# Antibody Fv design against a VOC domain-containing protein

The target is a VOC domain-containing protein from the Terrabacteria group.

Target sequence: MALRTKTHWIGVVLDAPDARDLARFYERLLGWTIYGDEANWVTLAPSKDAGYNLAFQTEPKYQRPVWPAEDGKPQMSMHLDLEVDDLEQAVEHAVQAGAEPAEFQPQQNVRVMLDPAGHPFCLYVDDPPTADK

Starting Fv, with heavy (H:) and light (L:) chains each numbered sequentially and target residues left unprefixed: VH: EVQLVESGGGLVQPGGSLRLSCAASGFSVNDYAIHWVRQAPGKGLEWVGAIWSLVGYTNYADSVKGRFTISADTSKNTAYLQMNSLRAEDTAVYYCARVSEETGRYGWGYWGQGTLVTVSS VL: DIQMTQSPSSLSASVGDRVTITCRASQVIDNYLAWYQQKPGKAPKLLIYAASTLQSGVPSRFSGSGSGTDFTLTISSLQPEDFATYYCQQSLSLPRTFGQGTKVEIK

All structures and effects on binding are computed rather than measured, with each outcome reflecting how a prediction rates the interface.

## CDR-H1, CDR-H3 and the light-chain framework

In round 1, the H:D31->Y variant is predicted to bind about as tightly as the current lead, which is the starting design. H:D31, in CDR-H1, packs against F104 and forms a backbone-to-backbone hydrogen bond with Q105. Tyrosine keeps both interactions and also reaches P106. The hydrogen bond needs no particular side chain, which may explain why so different a residue is tolerated. The substitution is not kept.

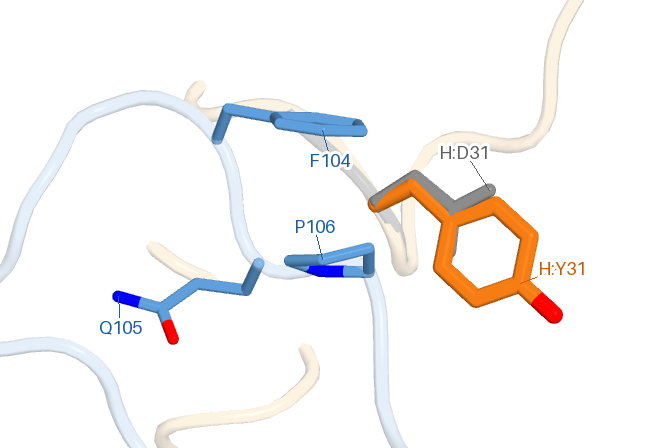
H:D31->Y is shown near F104, Q105 and P106, with the old side chain in gray, the new one in orange and target residues in blue. Dashes in these pictures mark polar contacts in a single prediction; some don't hold up in repeat predictions, and the text doesn't count them.

Round 2 examines H:D31->Y together with H:R105->W. Predicted binding is diminished by the pair. H:Y31 behaves as before. In CDR-H3, H:R105 forms a salt bridge with E100 and packs against E103 and L114, whereas tryptophan gives these up and rests on V66. Since H:D31->Y alone is neutral, the likely cost is the removal of a positive charge from an acidic patch. Both substitutions are dropped.

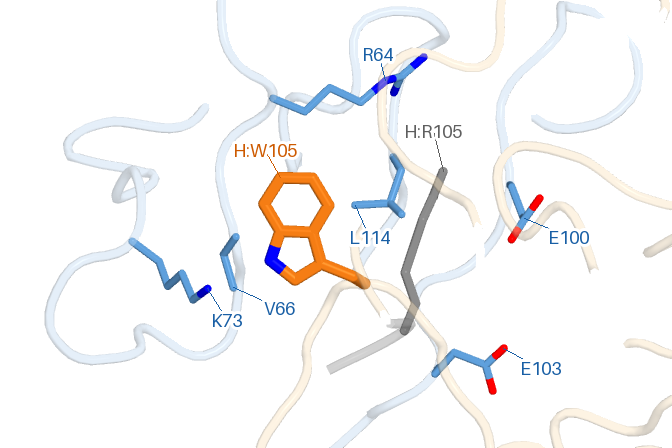
H:R105->W is shown with R64, V66, K73, E100, E103 and L114.

For the round 3 variant, which combines H:R105->W, H:Y106->V and L:Y49->R, the predicted affinity improves. H:W105 again trades the E100 salt bridge for packing on V66. Its neighbor H:Y106 previously lay against V66, and the smaller valine has no stable contact with the target. In the light-chain framework, arginine replaces the hydrogen bond from L:Y49 to E70 with a salt bridge.

Shrinking H:106 may make room for the tryptophan, or the new charge pair may offset the lost one, but this round cannot separate the two explanations. All three substitutions are carried forward in the current lead.

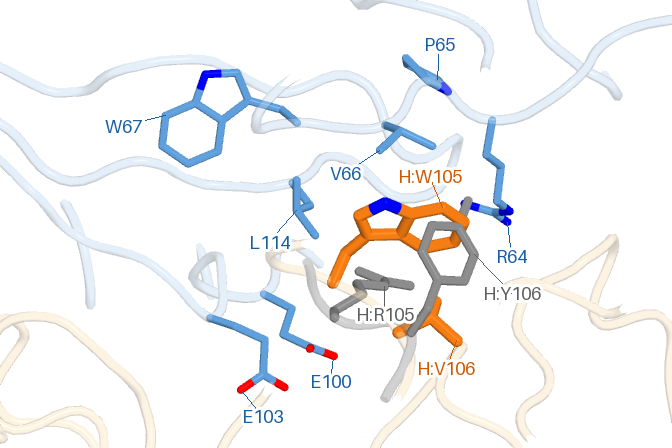
H:R105->W and H:Y106->V are shown with R64, P65, V66, W67, E100, E103 and L114.

## CDR-L1, CDR-H2 and surrounding contacts

One would expect the L:D30->E variant of round 4 to bind about as tightly as the current lead. L:D30, in CDR-L1, packs against R64 and forms a salt bridge with it. The longer glutamate preserves both and adds a hydrogen bond to the R64 backbone, while H:W105 gains one to E70. These additions bring no clear benefit, suggesting that either acid meets the needs of R64. Aspartate stays.

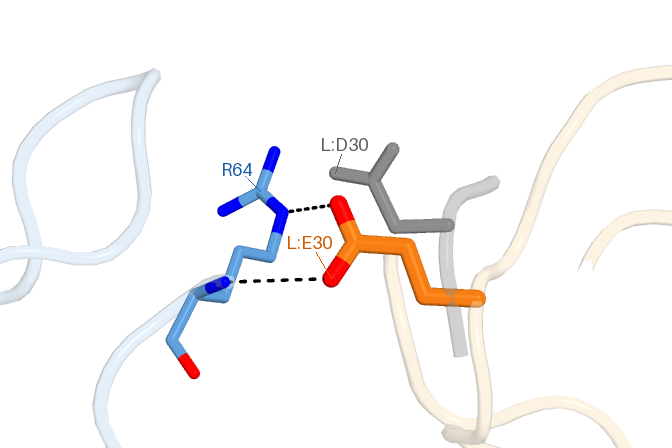
L:D30->E is shown beside R64.

Should H:Y57->F and L:T53->I be made, as in round 5, recognition of the target is predicted to deteriorate. In CDR-H2, phenylalanine packs against V95 and P101 just as H:Y57 does. In CDR-L2, L:T53 hydrogen-bonds to K73, while isoleucine can only lean against the lysine. That lost bond is the visible difference, but each substitution removes a hydroxyl and neither is tested alone. The current lead is unchanged.

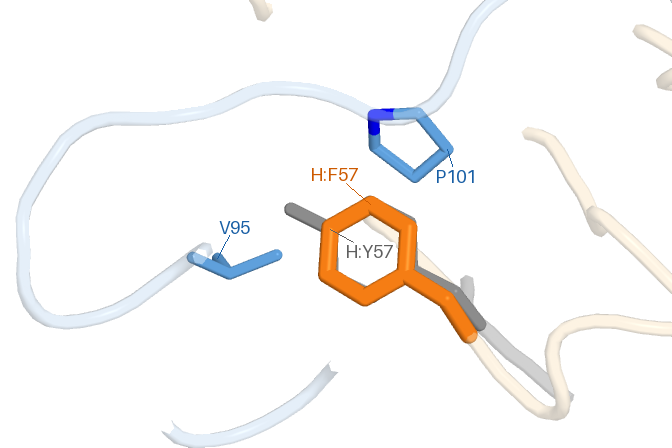
H:Y57->F is shown with V95 and P101.

In round 6, the variant carrying H:L54->N, H:T103->Y and L:L92->S performs worse in prediction than the current lead. H:L54, in CDR-H2, packs against Q105, Q108 and R111. Asparagine retains the backbone hydrogen bond to R111 but packs only against Q105. In CDR-H3, H:T103 merely grazes V66 and E70, and tyrosine makes fuller contact with E70. In CDR-L3, serine loses most of the contact that L:L92 has with R64.

Replacing two leucines with small polar residues plausibly sacrifices more packing than the tyrosine adds, though the individual effects are unresolved. None is kept.

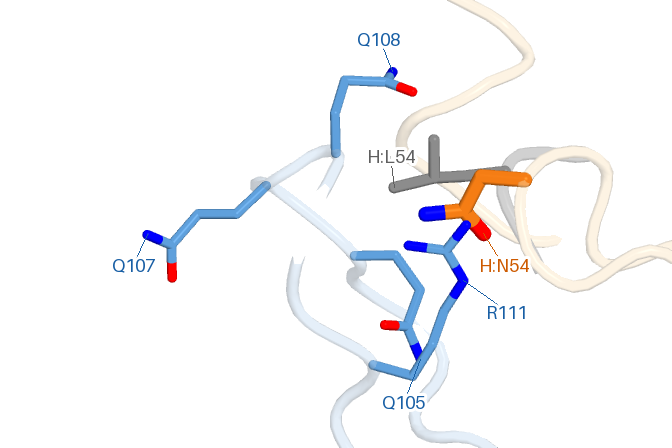
H:L54->N is shown with Q105, Q107, Q108 and R111.

The round 7 variant, with H:V55->E and H:E102->N, is predicted to bind far less tightly than the current lead. It cannot be placed reliably on the target, so its contacts are unknown. Before the change, H:V55 in CDR-H2 nestles among V91, P101, Q105 and R111, while H:E102 in CDR-H3 only brushes E70. Putting a carboxylate into the partly nonpolar valine site is the more likely cause, although the pairing leaves this uncertain. Both are discarded.

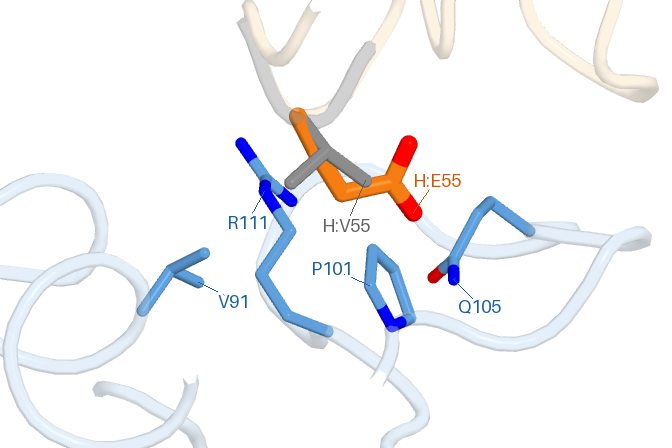
H:V55->E, laid onto the earlier design's pose, is shown with V91, P101, Q105 and R111.

## Contacts around R64, P101 and F104

Round 8 examines H:D31->Y with L:D30->S. Modelled binding is weakened by the combination. Serine still touches R64 but cannot form the salt bridge. H:Y31 keeps the backbone bond to Q105, this time without packing on F104, and H:W52 loses its hydrogen bond to the P101 backbone. The earlier tolerance of H:Y31 points toward the missing acid at L:30, but the heavy-chain losses may also contribute. Neither substitution is adopted.

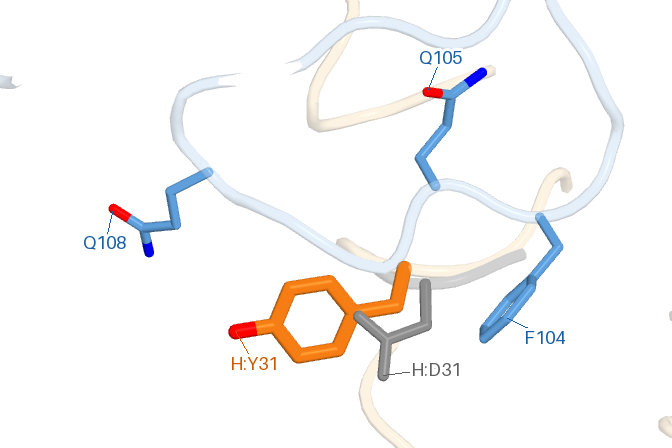
H:D31->Y is shown with F104, Q105 and Q108.

For the L:Y32->V variant of round 9, the computed affinity rises. This CDR-L1 position packs against R64 both as tyrosine and as valine, so the contacts do not explain the gain. A compact side chain may let R64 settle more comfortably beside L:D30, but that is conjecture. The substitution joins the current lead.

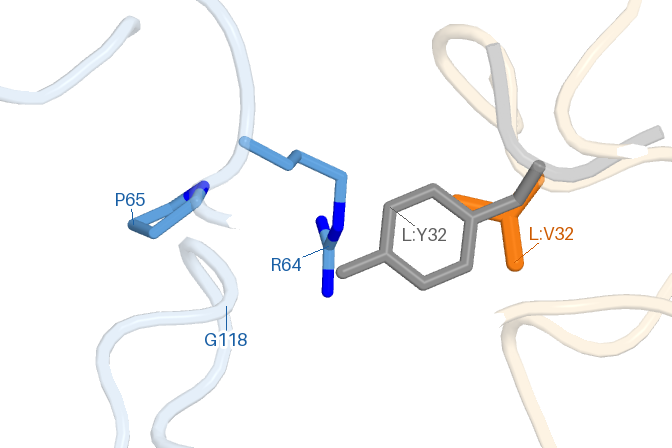
L:Y32->V is shown with R64, P65 and G118.

In round 10, one would expect the L:D30->H variant to bind much more weakly than the current lead. Aspartate offers R64 both packing and a salt bridge, whereas histidine makes no lasting contact with the target. With glutamate tolerated and the serine-containing variant predicted to be weaker, this single substitution supports a need for negative charge at L:30. Aspartate is retained.

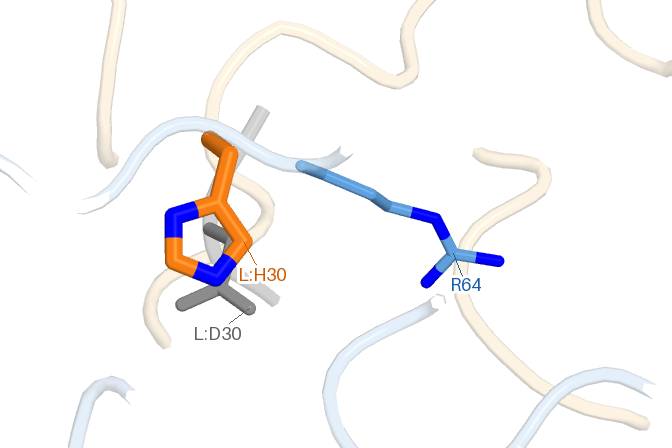
L:D30->H is shown beside R64.

Should H:V55->Y be made, as in round 11, predicted recognition of the target falls sharply. No dependable binding pose emerges, and here a single substitution is responsible. The space that valine fills between V91, P101, Q105 and R111 is probably too tight for an aromatic ring. Together with round 7, this suggests that the site suits a small, nonpolar side chain. Valine stays.

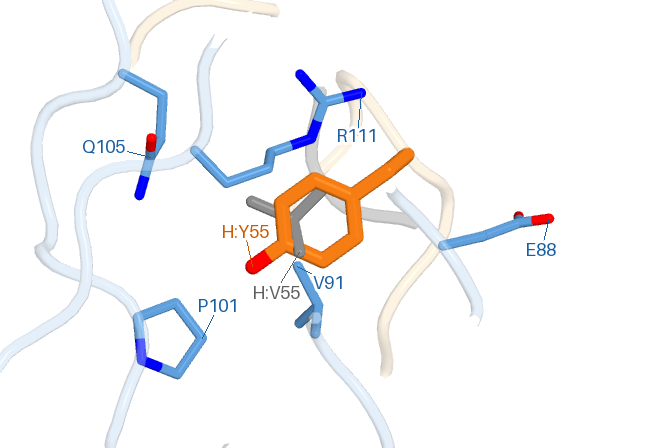
H:V55->Y is shown with E88, V91, P101, Q105 and R111.

Against the target, the round 12 variant with H:G104->L and L:V32->A is predicted to perform worse than the current lead. H:G104, in CDR-H3, lightly touches W67, P68 and E103, and leucine packs against P68 and F104. L:S52 also gains a hydrogen bond to K73. However, alanine at L:32 no longer holds contact with R64, and the L:D30 salt bridge disappears.

Valine may supply just enough bulk to keep R64 positioned for that bridge. Losing glycine could also strain CDR-H3, so the cause is not isolated. Neither substitution is kept.

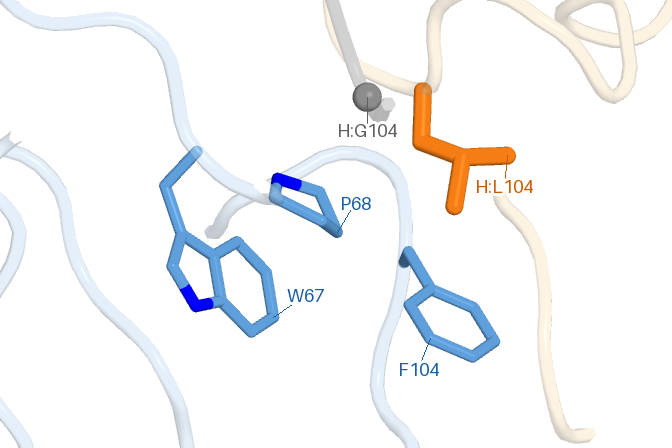
H:G104->L is shown with W67, P68 and F104.

## CDR-H1 and the light-chain contacts

In round 13, the variant with H:D31->E and L:R49->H is predicted to bind more tightly than the current lead. Glutamate reproduces the aspartate's packing on F104 and backbone bond to Q105. At L:49, histidine gives up the salt bridge with E70 and instead packs against and hydrogen-bonds to K73, which loses its bond to L:T53.

CDR-H3 also shifts its contacts. H:W105 leaves V66, and the backbones of H:E102 and H:T103 form hydrogen bonds with E70, even though the like charges of H:E102 and E70 come close together. Removing the arginine may free E70 to engage this loop, but neither substitution is tested alone. Both enter the current lead.

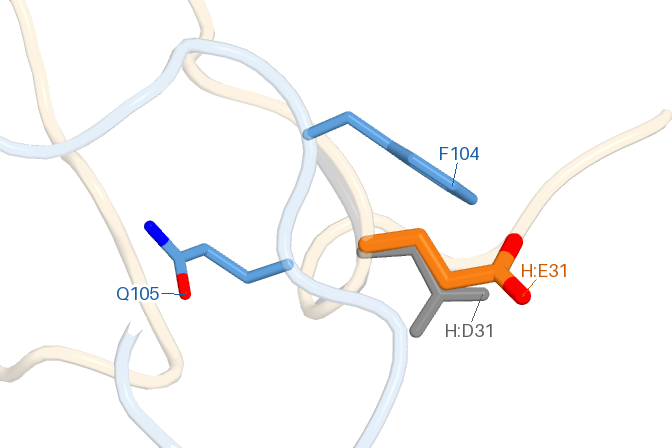
H:D31->E is shown with F104 and Q105.

Round 14 examines H:E31->Y with L:S91->A. Predicted binding is essentially unaffected. Tyrosine maintains the F104 packing and the Q105 backbone bond, and position L:91 in CDR-L3 has no persistent target contact as either serine or alanine. With the interactions unchanged, a neutral result is unsurprising. The current lead stands.

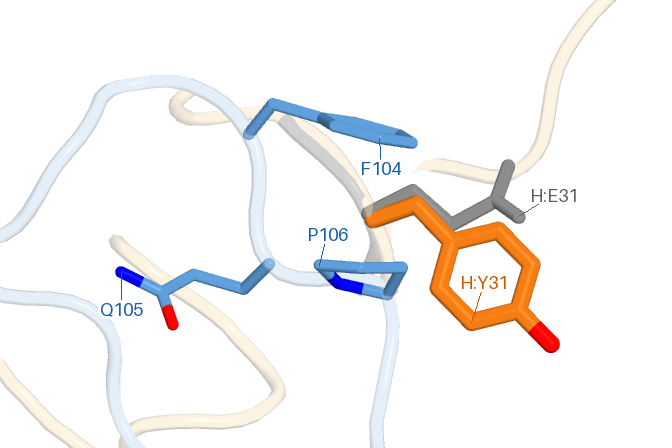
H:E31->Y is shown with F104, Q105 and P106.

For the round 15 variant, combining H:Y32->T and H:A33->P, the predicted affinity declines steeply. The modelled complex is too uncertain to assign new contacts. In the current lead, H:Y32 packs against F104, while H:A33 packs against E103 and shares a backbone hydrogen bond with it. Proline lacks an amide hydrogen and restricts the backbone, and threonine offers much less surface than tyrosine. Either could unseat CDR-H1, and both are discarded.

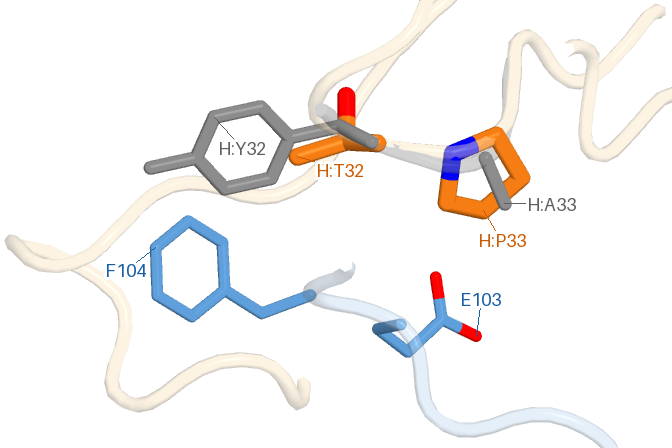
H:A33->P and H:Y32->T are shown with E103 and F104.

One would expect the round 16 variant, with H:E31->Y, L:S91->A and L:L92->N, to bind about as tightly as the current lead. H:Y31 keeps the F104 and Q105 interactions and reaches P106, while L:A91 remains without a stable contact. L:L92 by now only skims R64 and E100, and asparagine forms a hydrogen bond to R64. Comparison with round 14 suggests that this bond adds little, perhaps because it merely replaces bonds to water. None of the substitutions is kept.

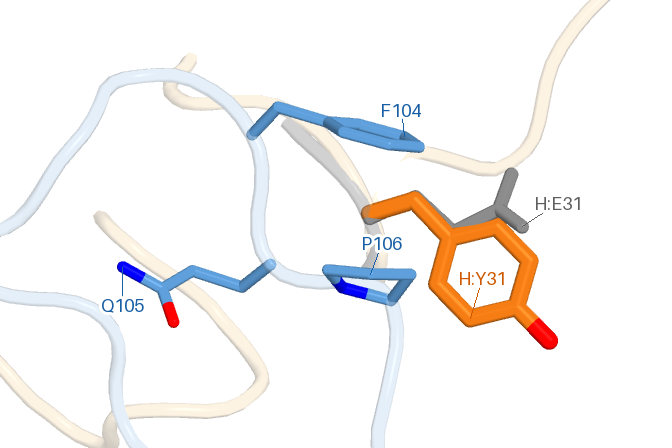
H:E31->Y is shown with F104, Q105 and P106.

## The resulting design

The best design overall comes from round 13. It differs from the start by H:D31->E, H:R105->W, H:Y106->V, L:Y32->V and L:Y49->H, and is predicted to bind far better, with a confidently modelled interface.

Final sequence: VH: EVQLVESGGGLVQPGGSLRLSCAASGFSVNEYAIHWVRQAPGKGLEWVGAIWSLVGYTNYADSVKGRFTISADTSKNTAYLQMNSLRAEDTAVYYCARVSEETGWVGWGYWGQGTLVTVSS VL: DIQMTQSPSSLSASVGDRVTITCRASQVIDNVLAWYQQKPGKAPKLLIHAASTLQSGVPSRFSGSGSGTDFTLTISSLQPEDFATYYCQQSLSLPRTFGQGTKVEIK

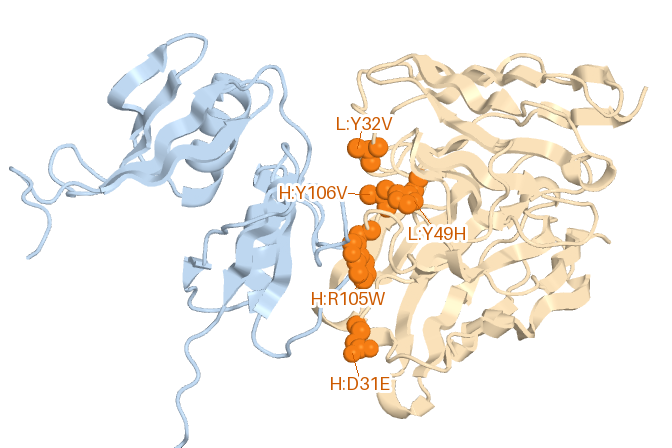
The whole final complex is shown with the target in pale blue, the binder in pale orange and the side chains that differ from the start as orange spheres.

## What the target wants from a binder

The predictions favor a binder that grips the target loop from E100 to Q105. H:E31 and H:A33 make backbone hydrogen bonds to it, H:Y32 packs against F104, and H:W52 bonds to the backbone of P101 and A102. E103 receives a hydrogen bond from H:H35, and L:R96 pairs with both E100 and E103. Of these binder positions, H:W52, H:H35 and L:R96 are never varied, so their importance is inferred from contacts alone. H:31 accepts aspartate, glutamate or tyrosine.

Around P101 and the helix bearing V91 and V95, the predictions favor a small hydrophobic residue at H:55, flanked by leucine at H:54 and tyrosine at H:57, though the flanking pair is tested only in combinations. At R64, they favor an acid at L:30 and valine at L:32.

The loop from W67 to K73 is met by CDR-H3 and by histidine at L:49. H:W105 ends up packed against W67, P68 and F104, with hydrogen bonds to E70 and the P68 backbone, while the backbone from H:E102 to H:G104 also bonds to E70. This tryptophan is favored only in the company of H:V106 and a changed L:49.

The predictions most strongly disfavor tyrosine at H:55, histidine at L:30, the combination of H:E55 with H:N102, and the combination of H:T32 with H:P33. Extra contacts alone do not reliably raise predicted affinity, so the safer changes are those that preserve the snug fit at H:55, the CDR-H1 backbone bonds and the salt bridge to R64.